The target is an acetyltransferase from Actinomycetes.

Target sequence: MAEKSWQLRQDDRLVGTLTLEEIDMFWSDCRFEPAPAWDDLRPLFAASRDAWVRGDEEAALAADEAIHAEGLILVPDEGGDPITDFLIRINGETARFRH

Starting nanobody, numbered sequentially along its chain: QVQLVETGGGLVQPGGSLRLSCTASGFTIYSYEMRWVRQAPGKGLEWLSGIAAYDDYTTYADSVKGRFTISRDNAKNTLYLQMNSLQPDDTAVYFCAARPEASWWGYGRRGAGLYWGQGTQVTVSS

Predicted structure:
């Protein structure tokens, strides 16, 4: 049984891969494996994580919006149309997204 | 203390409608992922619908899509489930459940467990 997975891309660059581990309502909870281009985006996701961890909801929601504005896409490894309108959160080796 | 209290259940004829309410205390429902779940007699839990924290993103199970509508009124701290075109197979105890949005970060990928209401009985019978 093949695992469901996506390439997270910005423009033509691979940021990393998401492999589905669990579905929680509208969340796809995934294992995240970074690629080298991840280093350019890591500070934005770290700001989101840090805001959520310290309980700063306004900053956390603003960071989610800033990440959304980066033009990321999720390309299914099994083929099909890329996902272009989604919310994604990445914390170390874990990620979740909903669309 | 967190509490969820469902109301609005009852007996209704096939084809009828009901609106369930779930009033929360001890937290603001806008900051929680809220959902409706039901348990039919002799069956397991069936997830029905959910609404995201901090926005109006909603989702539905295929079994109720088009007939049921989730919504919330933040001023009343109340979650709703509008149920239309009810049929006998919709007979169940209906629960609302909640989990804080931020819990994913504090408890790894799953977050904390759900808070549950006591449930309200819906019976669809001619």
């Amino acid at each position: 049984m093949a695992e469901k997975s996506w390439q997270l891309r910005q423009d033509d660059r691979l940021v990393g891969t998401l492999t589905l581990e669990e579905i929680d309502m509208f969340w796809s909870d995934c294992r995240f494996e970074p690629a080298p281009a991840w280093d350019d985006l890591r500070p934005l996701f770290a700001a989101s994580r840090d805001a959520w961890v310290r309980g700063d909801e306004e900053a956390a929601l603003a960071a989610d919006e800033a990440i959304h504005a980066e033009g990321l896409i999720l390309v299914p490894d099994e083929g099909g149309d890329p996902i272009t309108d989604f919310l994604i959160r990445i914390n170390g080796e874990t990620a979740r997204f909903r669309h | 203390q967190v509490q969820l209290v469902e109301t609005g259940g009852g007996l209704v004829q096939p084809g009828g409608s009901l609106r369930l309410s779930c009033t929360a205390s001890g937290f603001t429902i806008y900051s929680y992922e809220m959902r409706w779940v039901r348990q039919a007699p002799g069956k397991g839990l069936e997830w029905l619908s959910g609404i995201a924290a901090y926005d109006d993103y909603t989702t539905y199970a295929d079994s109720v899509k088009g007939r049921f509508t989730i919504s919330r009124d933040n001023a009343k701290n109340t979650l709703y489930l509008q149920m239309n075109s009810l049929q006998p197979d919709d007979t169940a105890v209906y629960f609302c459940a909640a989990r804080p949005e931020a819990s994913w970060w504090g408890y790894g990928r799953r977050g904390a467990g759900l808070y549950w209401g006591q449930g309200t009985q819906v019976t669809v019978s001619s």

All structures and binding effects here are computed estimates that await experimental confirmation.

Against the target, R109E makes for an essentially unchanged binder in the prediction. Arg109, in CDR3, forms a salt bridge with the target's Glu21, whereas glutamate finds no lasting partner. Since even a charge reversal is tolerated, the bridge seems to contribute little. The starting design remains the reference, the best design so far.

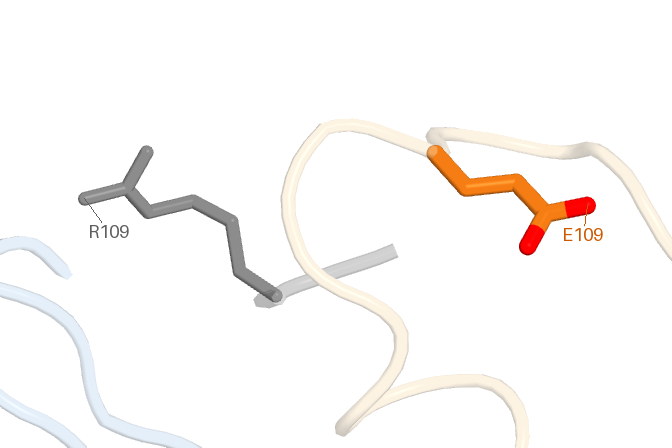
R109E, with the old side chain in gray overlaid on the new pose and the new one in orange; target residues, blue in other close-ups, are too distant to appear. Only one of the repeated predictions is pictured each time, with dashes for its possible hydrogen bonds; the text goes by what most predictions agree on, which may be fewer bonds.

If Y54W is introduced into CDR2, binding is predicted to weaken. Either ring lies against the target's Trp52, Glu57 and Leu61, but only tyrosine hydrogen-bonds to Glu57. That lost bond probably outweighs a new contact between binder Glu33 and target Phe26.

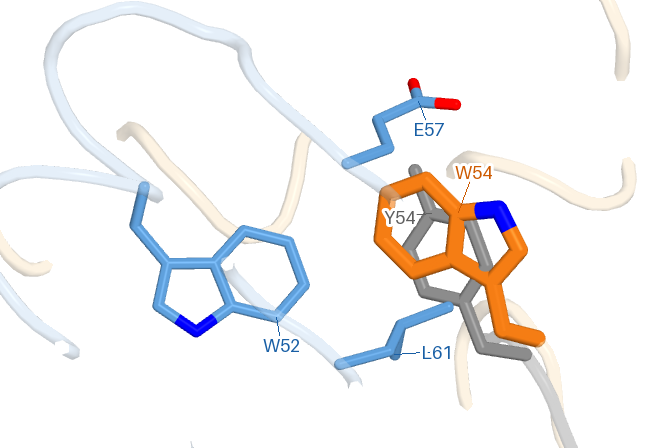
Y54W beside target Trp52, Glu57 and Leu61.

The replacement E33F is made in CDR1, and the computed outcome is a steep decline. Glu33 touches the target's Met25, hydrogen-bonds to Trp27 and pairs with Arg96, despite lying near the like-charged Asp24. Phenylalanine cannot supply these polar interactions, although the mutant cannot be placed reliably enough to say what its ring does instead.

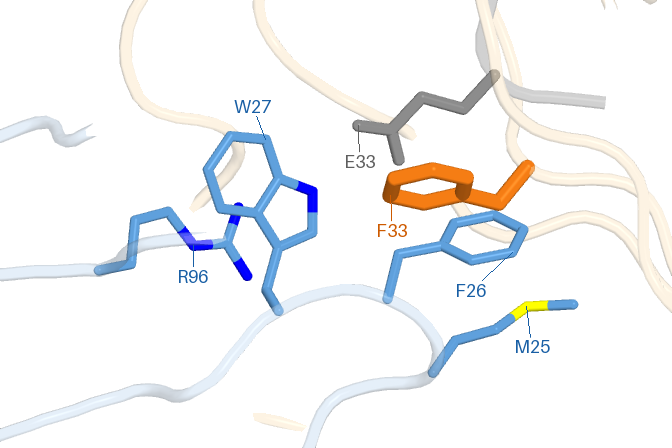
E33F with target Met25, Phe26, Trp27 and Arg96.

Modeling suggests that the binder loses affinity with R99H. Arg99 of CDR3 forms a salt bridge with target Asp24, while the shorter, largely neutral histidine makes no persistent contact. Binder Glu33 also gains contact with target Phe26 but loses its bridge to Arg96, so poorer charge pairing is a plausible cause.

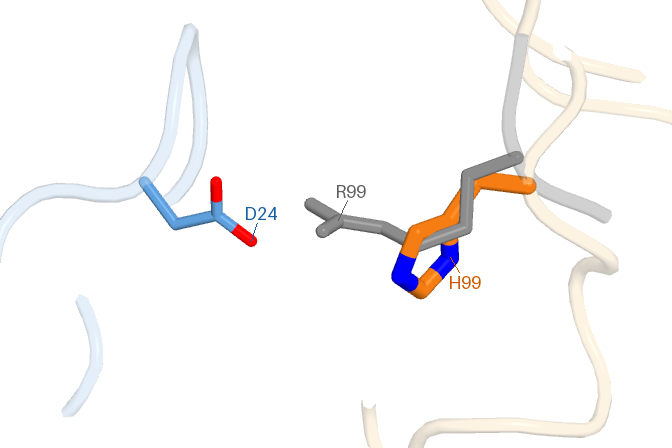
R99H and target Asp24.

The mutant Y57L is, by prediction, probably a better binder. In CDR2, leucine keeps the tyrosine's contacts with target Phe26 and Arg98 but gives up His99, including a hydrogen bond to its backbone. Elsewhere, binder Trp105 reaches target Val53, and binder Glu33 trades its bridge with target Arg96 for contact with Phe26. A more compact hydrophobic side chain may let the surfaces settle together better. This mutant becomes the reference.

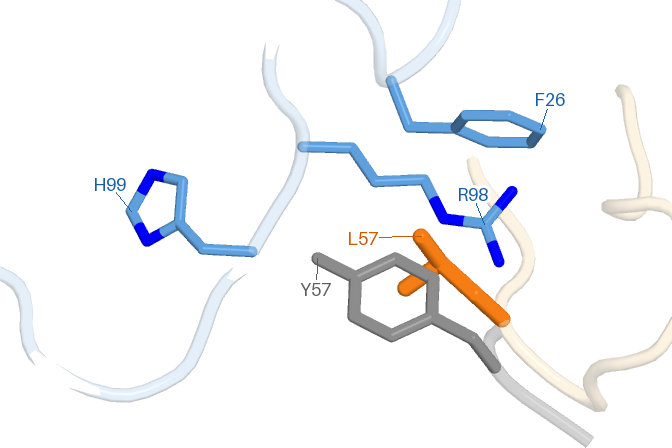
Y57L among target Phe26, Arg98 and His99.

Against this reference, E33T makes for a poorer predicted binder. Threonine still touches target Met25, but the contact with Phe26 and the hydrogen bond to Trp27 disappear, and binder Trp105 leaves target Val53. A short hydroxyl-bearing side chain apparently cannot stand in for glutamate.

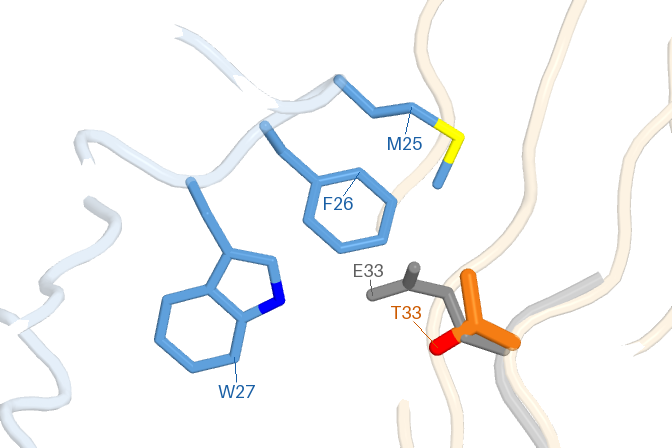
E33T with target Met25, Phe26 and Trp27.

If E33I is introduced instead, binding is expected to weaken sharply. Isoleucine likewise retains only target Met25, and the nanobody shifts position. Its Arg35 loses a salt bridge to target Asp24, and its Arg109 parts from target Glu21 and Asp29. Together, the replacements at position 33 suggest a need for a polar group that reaches target Trp27, with nonpolar side chains least suitable.

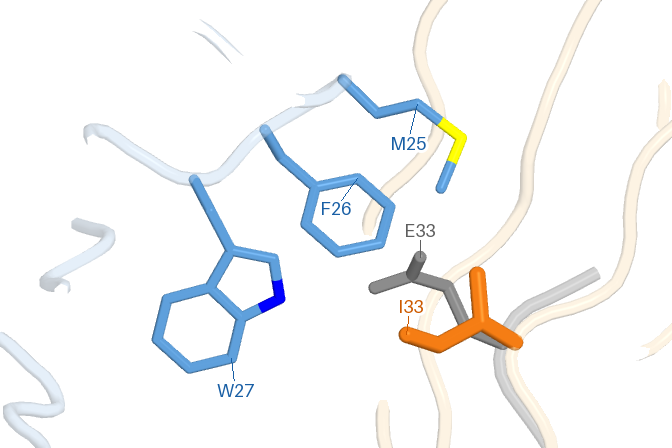
E33I with target Met25, Phe26 and Trp27.

The binder receives L57D, and the modelled result is a decline. Aspartate forms a salt bridge with target Arg98 but gives up leucine's packing against that residue and Phe26. The new ion pair apparently does not repay the loss of nonpolar contact.

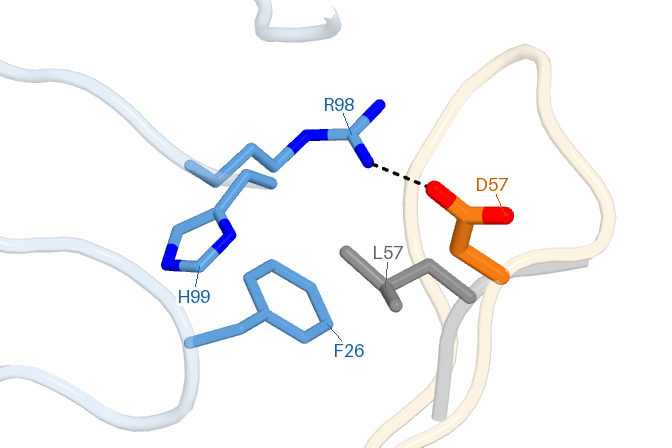
L57D beside target Phe26, Arg98 and His99.

Modeling indicates a large loss of affinity upon L57S. Serine only grazes target Phe26 and Arg98, while binder Trp105 and Arg109 lose contact with target Val53 and Asp29, respectively. It offers neither leucine's hydrophobic surface nor aspartate's compensating charge, which may explain the heavier penalty.

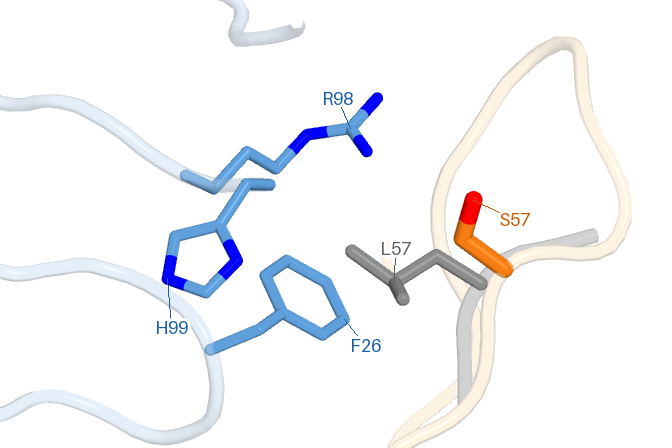
L57S beside target Phe26, Arg98 and His99.

For W104Y, the prediction is a probably weaker binder. Trp104 of CDR3 spreads across the target's strand residues Arg89, Asn91, Thr94, Ala95 and Arg96. Tyrosine keeps only Arg89, and binder Trp105 loses target Val53. This surface seems to require the breadth of an indole ring.

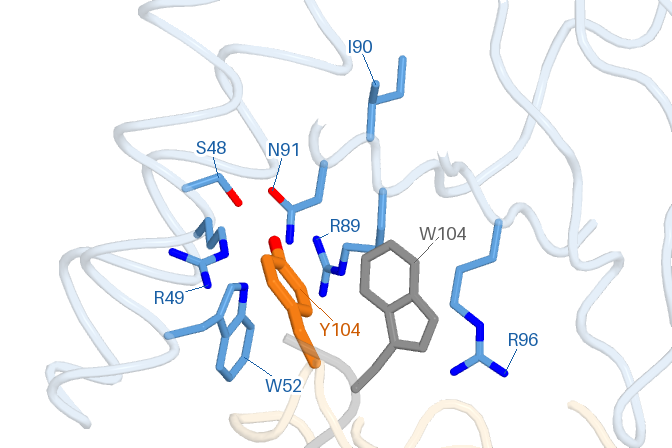
W104Y with nearby target residues, including Arg89, Asn91 and Arg96.

Against the target, E101D makes for a worse binder in the model. Glu101 of CDR3 rests against target Trp52 and Arg89 and forms a salt bridge with the latter. Aspartate, one methylene shorter, preserves the bridge but not the packing, and binder Trp105 again leaves target Val53. Charge alone appears insufficient.

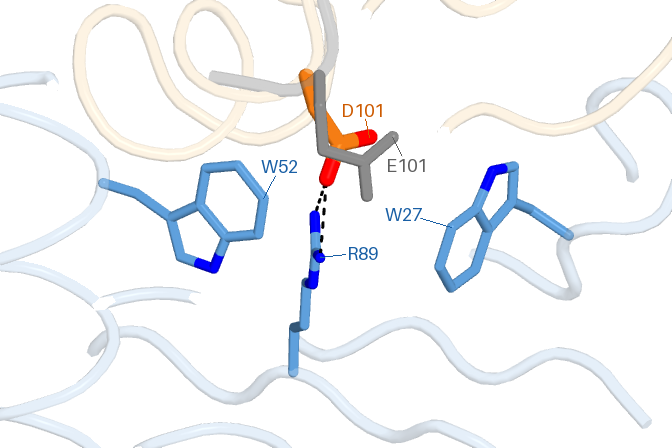
E101D with target Trp27, Trp52 and Arg89.

If E101Q is introduced, predicted binding also weakens. Glutamine has the length to touch target Trp52 but no longer engages Arg89, and binder Ala102 and Trp105 lose their respective contacts with target Trp52 and Val53. Read alongside the aspartate mutant, this suggests that position 101 needs both reach and negative charge.

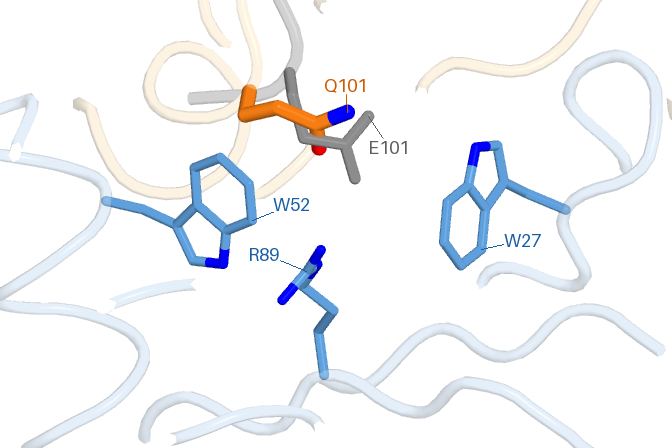
E101Q with target Trp27, Trp52 and Arg89.

The replacement I51V is made in CDR2, with no appreciable change in computed binding. Isoleucine and valine both merely brush target Met25 and Phe26, so shortening the side chain removes little from the interface. The reference keeps Ile51.

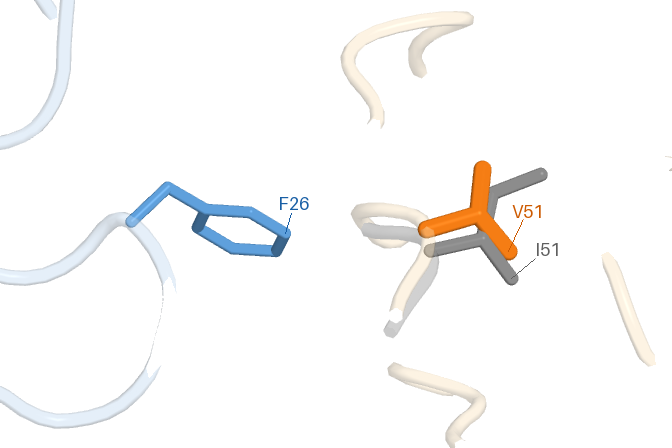
I51V near target Phe26.

Modeling suggests that the binder gains affinity upon W105Y. At this CDR3 position, tyrosine preserves the tryptophan's contacts with target Arg49, Trp52, Val53, Arg89 and Asn91, and a backbone hydrogen bond to Asn91 appears. The smaller ring may allow the loop to sit more favorably between the target's helix and strand. The replacement joins Y57L in the reference.

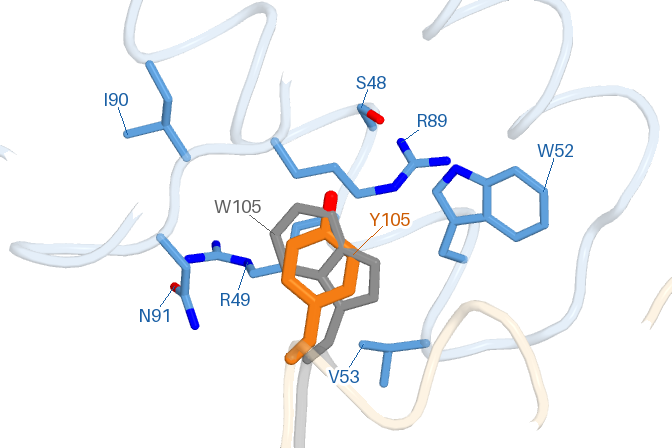
W105Y among target residues including Arg49, Trp52, Val53, Arg89 and Asn91.

The mutant G106L is computed to be a likely improvement. Gly106 of CDR3 has no stable contact with the target, whereas leucine meets the helical Val53. Binder Ala53 also gains a backbone hydrogen bond to target Arg98, and binder Arg109 touches target Glu22. The benefit may come from the added hydrophobic contact, these distant adjustments or both. Leu106 is carried into the reference.

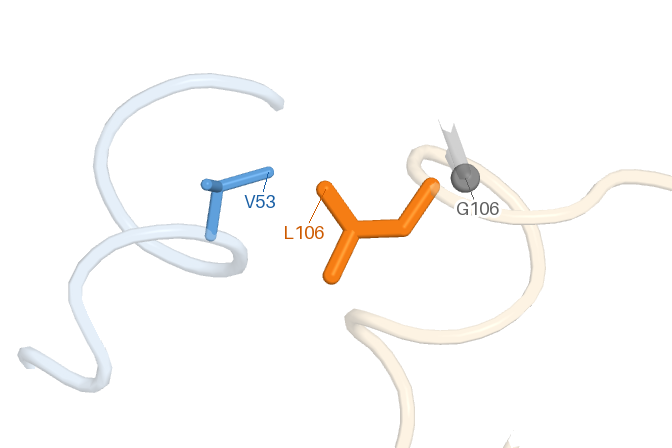
G106L beside target Val53.

Against the target, S31R makes for a binder of about the same predicted strength. Ser31 of CDR1 scarcely reaches target Glu57, while arginine lies against it and forms a salt bridge. The cost of desolvating and ordering a flexible charged side chain may cancel the gain, and the replacement is not kept.

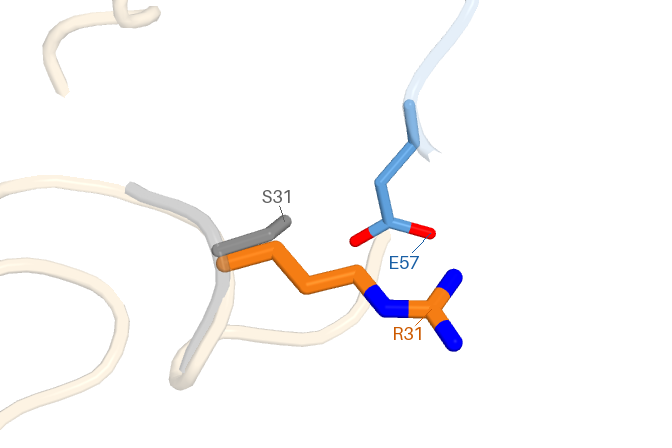
S31R beside target Glu57.

If P100S is introduced into CDR3, binding is expected to stay about the same. Neither proline nor serine engages the target consistently, and the loop appears not to depend on proline's rigidity. The reference is unchanged.

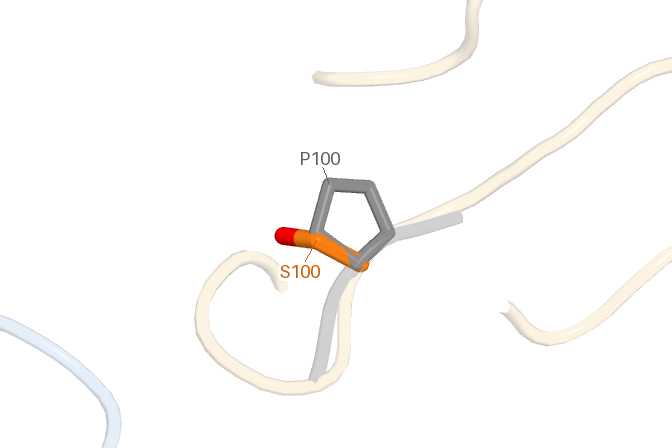
P100S, with no target residue near enough to be shown.

The binder receives I51L, and the predicted outcome is essentially no change. Like isoleucine, leucine only skims target Met25 and Phe26, so moving the branch point seems immaterial. Ile51 stays.

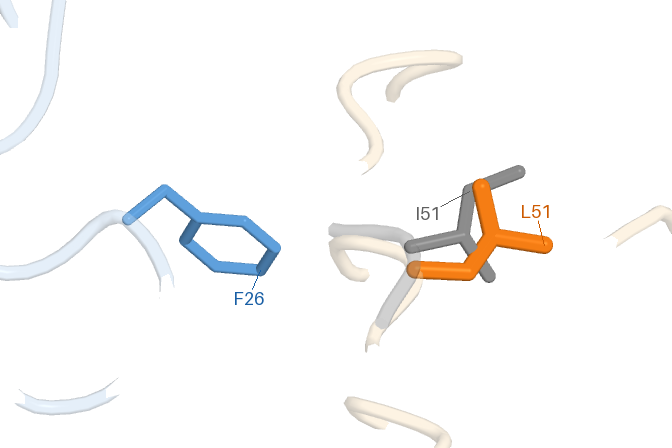
I51L near target Phe26.

Modeling suggests that the binder retains its affinity upon I51M. The longer, more flexible methionine remains just as marginal to target Met25 and Phe26. Position 51 thus appears indifferent among the hydrophobic residues tried, and the reference stands.

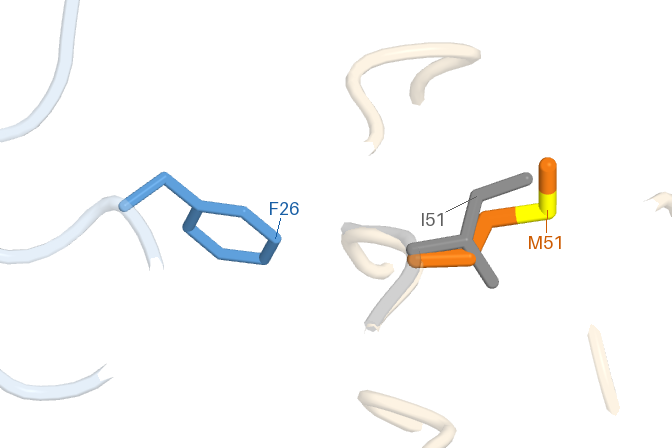
I51M near target Phe26.

The best design overall combines Y57L, W105Y and G106L. It is predicted to bind far better than the starting nanobody, and its interface is modelled with confidence.

Final sequence: QVQLVETGGGLVQPGGSLRLSCTASGFTIYSYEMRWVRQAPGKGLEWLSGIAAYDDLTTYADSVKGRFTISRDNAKNTLYLQMNSLQPDDTAVYFCAARPEASWYLYGRRGAGLYWGQGTQVTVSS

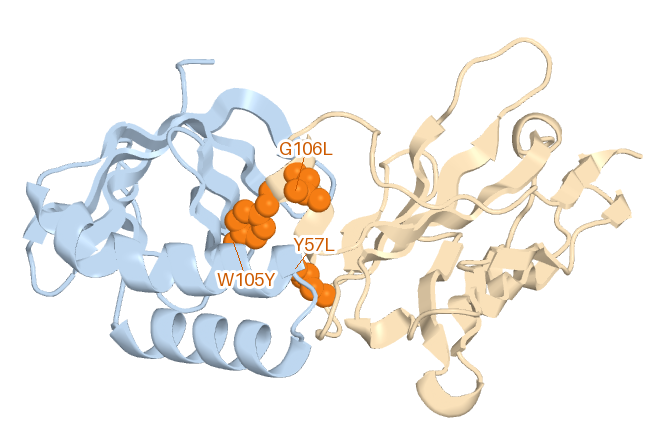
The final complex, with the target in pale blue, the binder in pale orange and the side chains changed by Y57L, W105Y and G106L as orange spheres.

For this target, the predictions favor well-fitted hydrophobic side chains supported by precisely placed polar groups. In the binder's CDR3, they favor a broad tryptophan at 104 over the target's strands, tyrosine at 105 between helix and strand, leucine at 106 against target Val53, and glutamate at 101 reaching target Trp52 and Arg89. In the other loops, they favor glutamate at 33 bonded to target Trp27, tyrosine at 54 bonded to target Glu57, and leucine at 57 against target Phe26 and Arg98. Arginine is preferred to histidine at binder position 99, although in the final model it lies near the like-charged target Arg96 and no longer bridges to Asp24. The binder's Arg35, Trp47 and Thr59 contact target Met25, and its Asp55 pairs with target Arg98, but no mutant tests these positions.

The predictions argue against nonpolar or short side chains at binder position 33, small polar ones at 57, tryptophan at 54, a smaller ring at 104, and loss of length or charge at 101. The replacements tried at 31, 51, 100 and 109 matter little, and an added salt bridge is not in itself a reason to expect tighter binding.